The target is a Rad52/22 double-strand break repair protein from Cyanophyceae.

Target sequence: MQAIEKNNPRIGSFRRSILEILEDFAKPIPSRFIKQKPVFSRRNGQLVKTGEVDYVSWSTYIKLLEYYAPGYDWEIRVQYLGDRTVVEGRLTIRAQEGDFVREATGQEESEVDGYGDPCSNAEASALRRCCAKFGLGLHLWEK

Starting 65-residue minibinder: MIRIYLFPRVPEVYIKRRRHEDGTLHVTIRVGDREIREILPGGDVSPAYDPEEDILRITIEQPDR

The site centers on the target's strand running from G71 to Y80, with helix residues I62, E66 and E123 and several loops nearby. All structures and binding effects here are computed, and none has been measured.

## Variant 1: P11->A

P11 lies in a binder loop and has no assignable contacts, because the starting design has no reliable docked position. Predicted affinity decreases. The alanine variant is also unplaced, so contacts offer no explanation.

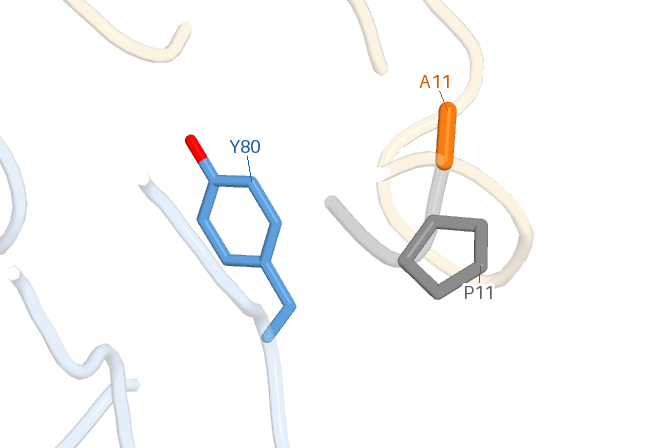
P11->A near target Y80, with the old side chain in gray, the new one in orange and the target in blue. Here and below, any dashes link polar atoms that lie close in one sampled model; the text follows the consensus of the predictions, so the two can differ.

## Variant 2: K16->E

This mutation reverses a charge on the binder's second strand, where K16 has no defined partner. The predicted effect is negative. Docking remains uncertain, and the starting design stays.

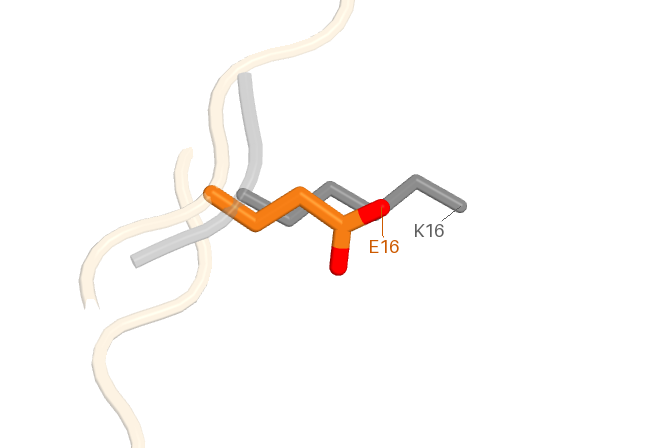
K16->E, with the old binder overlaid on the new pose and no target residue close enough to draw.

## Variant 3: R9->K/K16->L/D50->E

Conservative swaps in a binder loop (R9) and the fifth strand (D50) accompany a hydrophobic replacement for K16. None of the old residues has known contacts. Predicted affinity falls. No convincing complex forms, and the mutations cannot be judged separately.

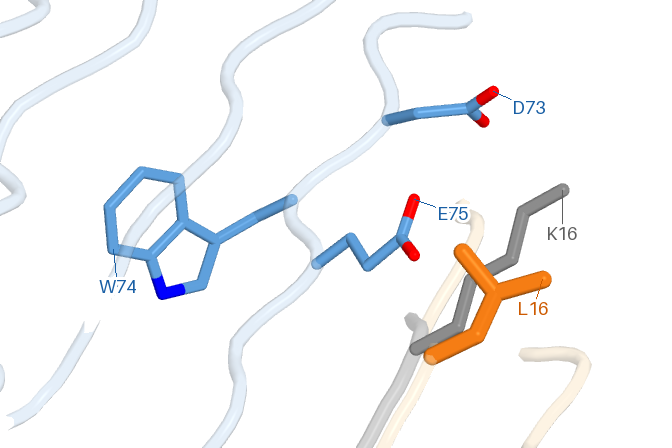
K16->L beside target D73, W74 and E75.

## Variant 4: R18->Y

An aromatic ring replaces R18, another second-strand residue with no established partner. The predicted effect is negative. The binder still has no settled position from which to read a cause.

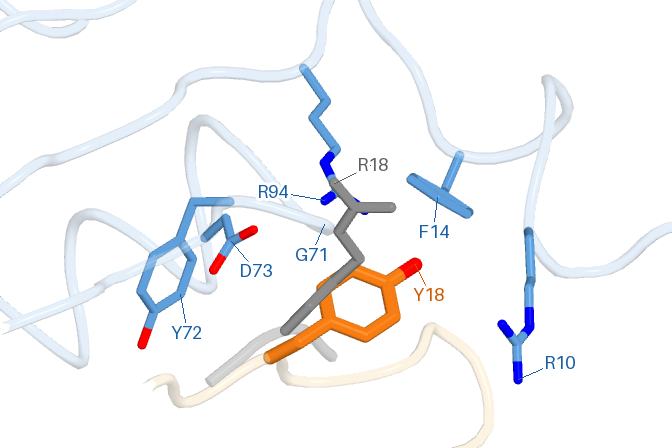
R18->Y among target residues including Y72, D73 and R94.

## Variant 5: E12->S/R19->F/P47->S

E12 and R19 sit at opposite ends of the binder's second strand and P47 in its fifth, all without assignable contacts. Predicted affinity increases, and this becomes the best design so far.

The binder now docks. F19 rests against target E66 and Y72 and forms backbone hydrogen bonds with G71 and Y72. S12 hydrogen-bonds to the backbone of target V78, and S47 to target Y80. The second strand appears to pair with the target's strand, secured at both ends, though no single mutation can take the credit.

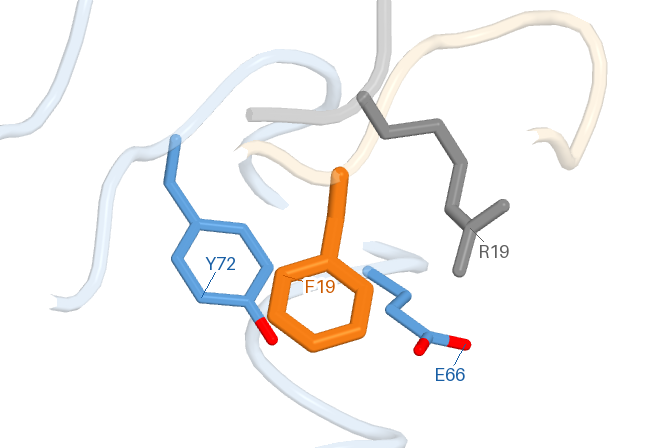
R19->F beside target E66 and Y72.

## Variant 6: R17->Y

Binder R17 lies against target W74, pairs with its backbone and forms a salt bridge with E123. Predicted affinity drops sharply, and the docking becomes unreliable. Tyrosine keeps the backbone groups but lacks the charge, which suggests that the salt bridge helps hold the strand in place.

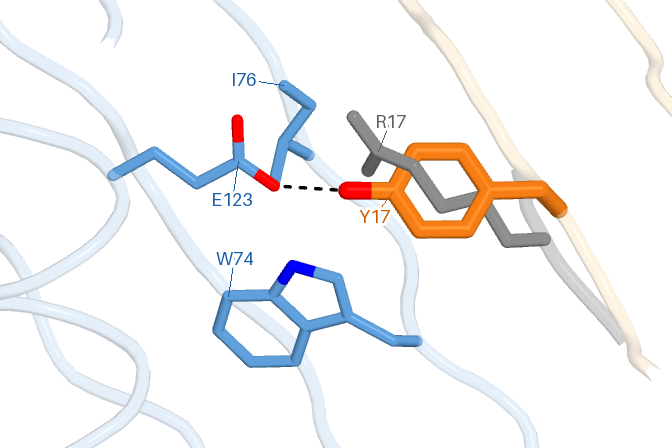
R17->Y near target W74, I76 and E123.

## Variant 7: E61->D

E61, on the binder's sixth strand, has no lasting contact with the target. Shortening it has a positive predicted effect, and the mutation is carried forward. D61 makes no lasting contact either, but binder V13 now nestles against target V78. Any benefit is presumably indirect.

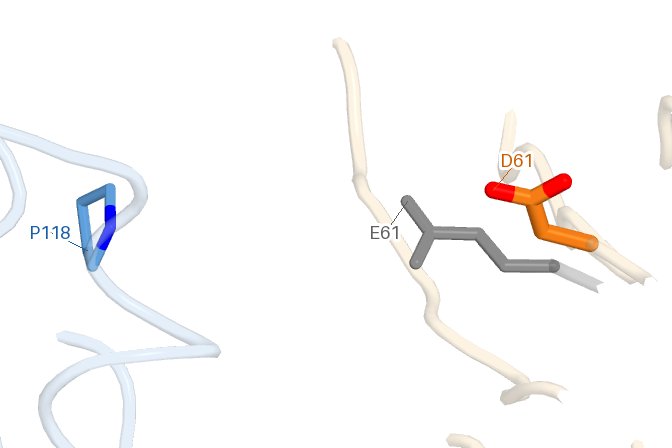
E61->D with target P118.

## Variant 8: Y49->G

Y49, on the binder's fifth strand, leans on target Y80. The predicted effect is strongly negative, with no dependable binding position left. Glycine removes the aromatic contact and may also loosen the strand.

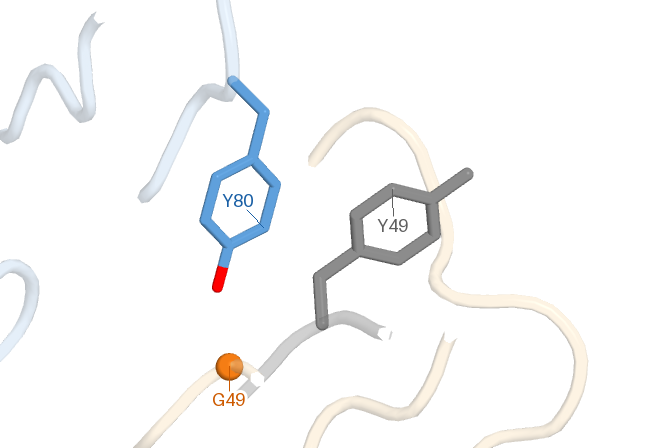
Y49->G near target Y80.

## Variant 9: V13->S

Binder V13 meets target V78 through both backbone hydrogen bonding and side-chain contact. Predicted affinity decreases steeply, and the complex is no longer well defined. Valine favors strands and offers a hydrophobic surface to V78, and small, polar serine probably serves neither purpose.

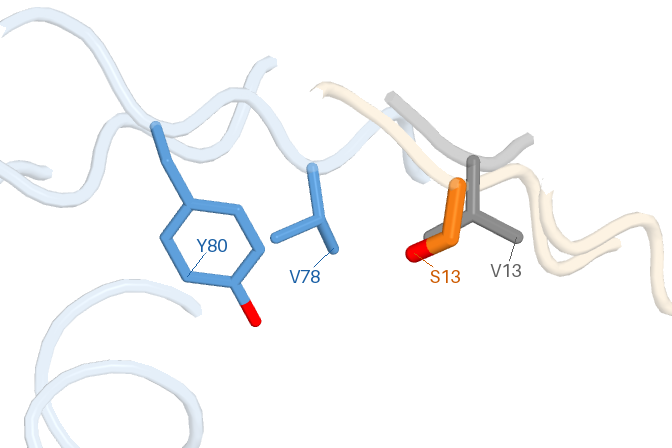
V13->S near target V78 and Y80.

## Variant 10: K16->Q

In the docked binder, K16 lies along target D73 and E75 and forms a salt bridge with D73. Glutamine has a large negative predicted effect and leaves the docking uncertain. This acidic patch likely needs a positive charge. The earlier glutamate and leucine variants fit that reading, although their parent was itself undocked.

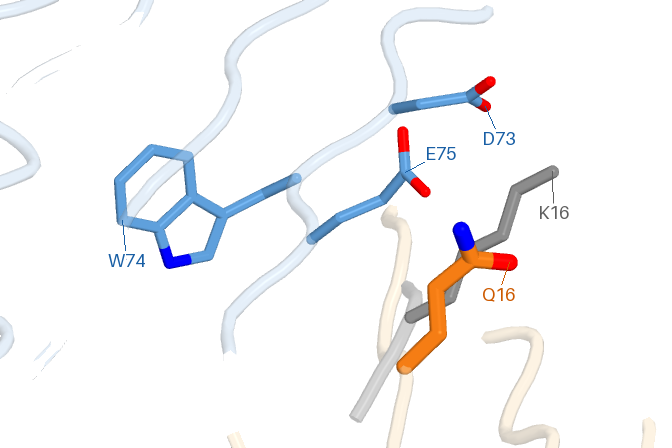
K16->Q overlaid on the earlier design's pose, beside target D73, W74 and E75.

## Variant 11: R17->Y

This mutation returns in the design carrying D61, where R17 still contacts target W74 and E123. Again predicted affinity falls a long way and the binder loses its defined position. D61 apparently cannot make up for the missing arginine.

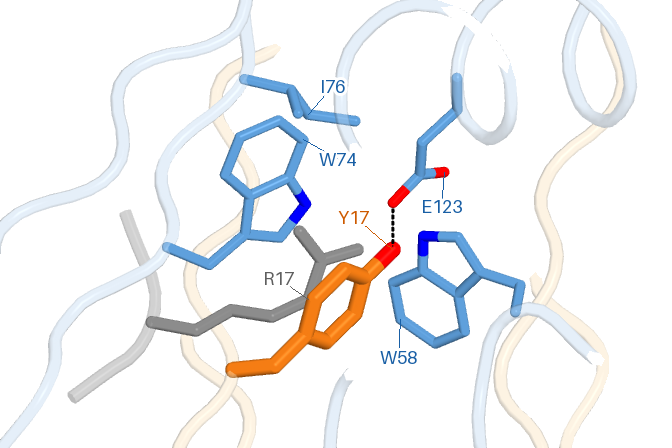
R17->Y with target W58, W74, I76 and E123.

## Variant 12: R17->W

A larger aromatic side chain takes the place of the binder arginine that touches target W74 and bridges to E123. The predicted effect is strongly negative, with no reliable docking. As with tyrosine, a ring near W74 seems a poor substitute for a long, flexible side chain that carries a charge to E123.

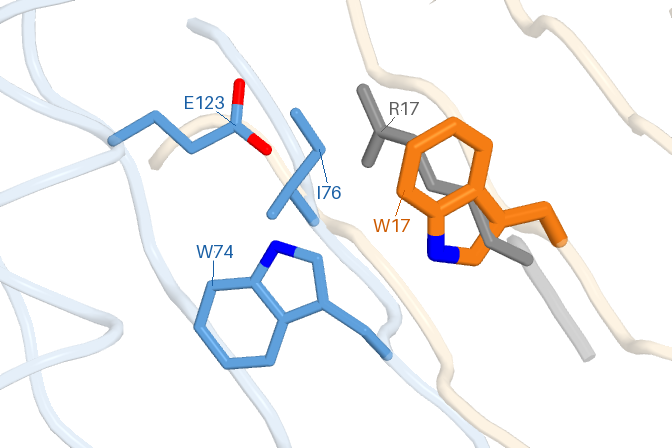
R17->W overlaid on the earlier design's pose, near target W74, I76 and E123.

## Variant 13: R18->A

Binder R18 touches target D73 and R94, forming a salt bridge with the former while sitting close to the like charge of the latter. Predicted affinity decreases greatly, and the binder's placement becomes uncertain. The salt bridge and side-chain contact probably outweigh any repulsion from R94. The earlier tyrosine here also lacked the charge.

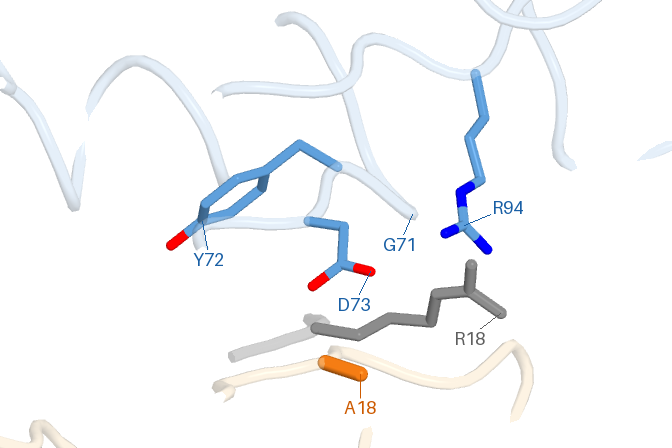
R18->A near target G71, Y72, D73 and R94.

## Variant 14: R9->G

R9 sits in the binder loop before the second strand and makes no persistent contact with the target. Predicted affinity increases markedly, giving a new best design so far.

G9 has no steady partner either. Binder S12 trades its hydrogen bond to target V78 for contact with Q79, and the packing of binder P11 against target Y80 is lost. These shifts do not explain the size of the gain. Glycine may let the loop relax, an option that the earlier lysine would not have offered.

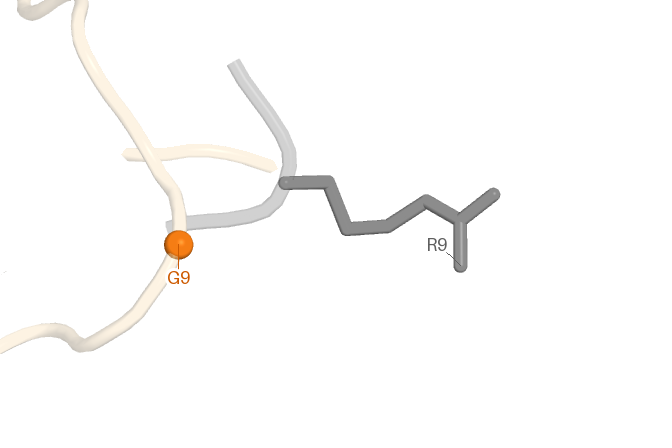
R9->G, with the old binder overlaid on the new pose and no target residue close enough to draw.

## Variant 15: E53->R

This mutation reverses the charge of E53, a binder loop residue with no stable target contact. Predicted affinity is essentially unchanged, and E53 stays. Arginine finds no partner either, as expected for a position outside the interface.

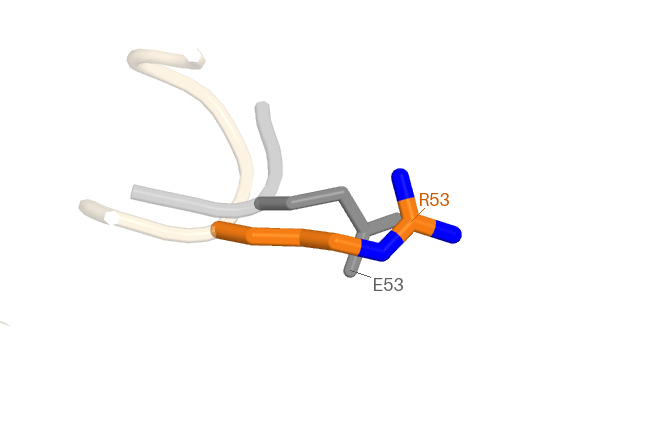
E53->R, with no target residue close enough to draw.

## Variant 16: F19->R/Y49->F/P51->S

Binder F19 now sits against target I62, E66 and Y72 and pairs with the backbone of G71 and Y72. Binder Y49 touches target Y80, while P51, in a loop, has no regular partner. The combined predicted effect is strongly negative.

The binder shifts. R19 forms a salt bridge with target E66 but loses the backbone pairing. F49 keeps Y80 and reaches the target's D117 to C119 loop, and S51 grazes target S110. Binder R17 leaves target E123 for E66 and Y72, while P11 loses its backbone bond to Y80 and V13 its packing against V78. The new contacts seem not to repay the disrupted strand pairing, though the mutations share the blame.

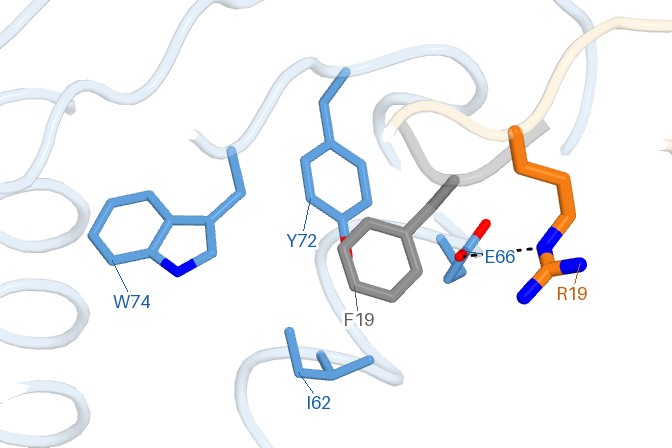
F19->R near target I62, E66, Y72 and W74.

## Variant 17: F19->M

Here only binder F19 changes, with its ring against target I62, E66 and Y72 and its backbone bonded to G71 and Y72. Predicted affinity decreases sharply. M19 merely brushes target F14, G71 and Y72, and the backbone bonds at this position disappear, although binder S46 gains contact with target P118. Like arginine, flexible methionine seems unable to anchor the strand's end as a rigid ring does.

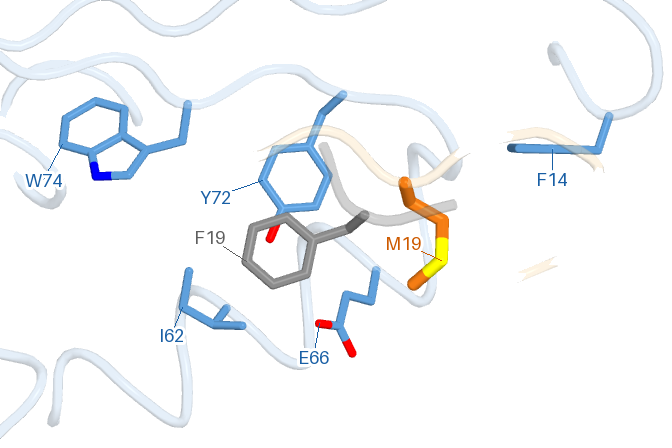
F19->M near target F14, I62, E66, Y72 and W74.

## The final design

The best design overall is variant 14, carrying R9->G/E12->S/R19->F/P47->S/E61->D. Its predicted affinity is far above that of the start, and its modelled interface is well defined.

Final sequence: MIRIYLFPGVPSVYIKRRFHEDGTLHVTIRVGDREIREILPGGDVSSAYDPEEDILRITIDQPDR

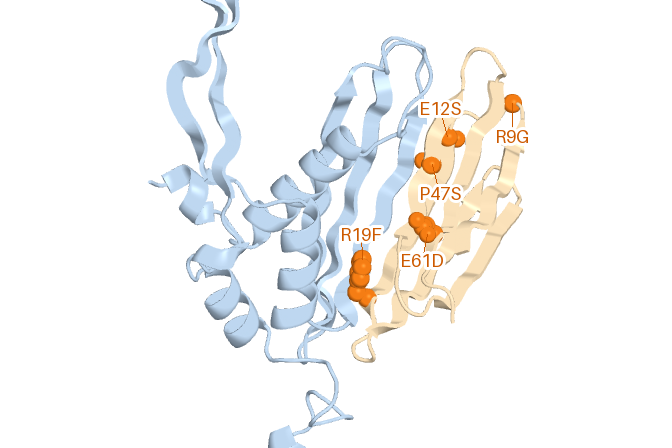
The final complex, with the target in pale blue, the binder in pale orange and the side chains that differ from the start as orange spheres.

## What the target wants

The predictions favor a binder strand that pairs with the target's strand, with binder P11, V13, I15, R17 and F19 bonding to the backbone of Y80, V78, I76, W74 and G71/Y72, respectively. They favor a hydrophobic, strand-forming residue at binder position 13 and an aromatic ring at 19, against target I62, E66 and Y72. Between these, positive side chains suit the target's acidic groups: binder K16 and R18 for D73, and R17 for E123. Binder Y14 and I15 add side-chain contacts but were never varied.

Target Y80 is met by binder S47, Y49 and L56, and the predictions favor keeping a ring at 49. Away from direct contact, they favor glycine at binder position 9 and aspartate at 61. They disfavor removing the charge at 16, 17 or 18, placing serine at 13 or glycine at 49, and replacing F19 with a flexible side chain.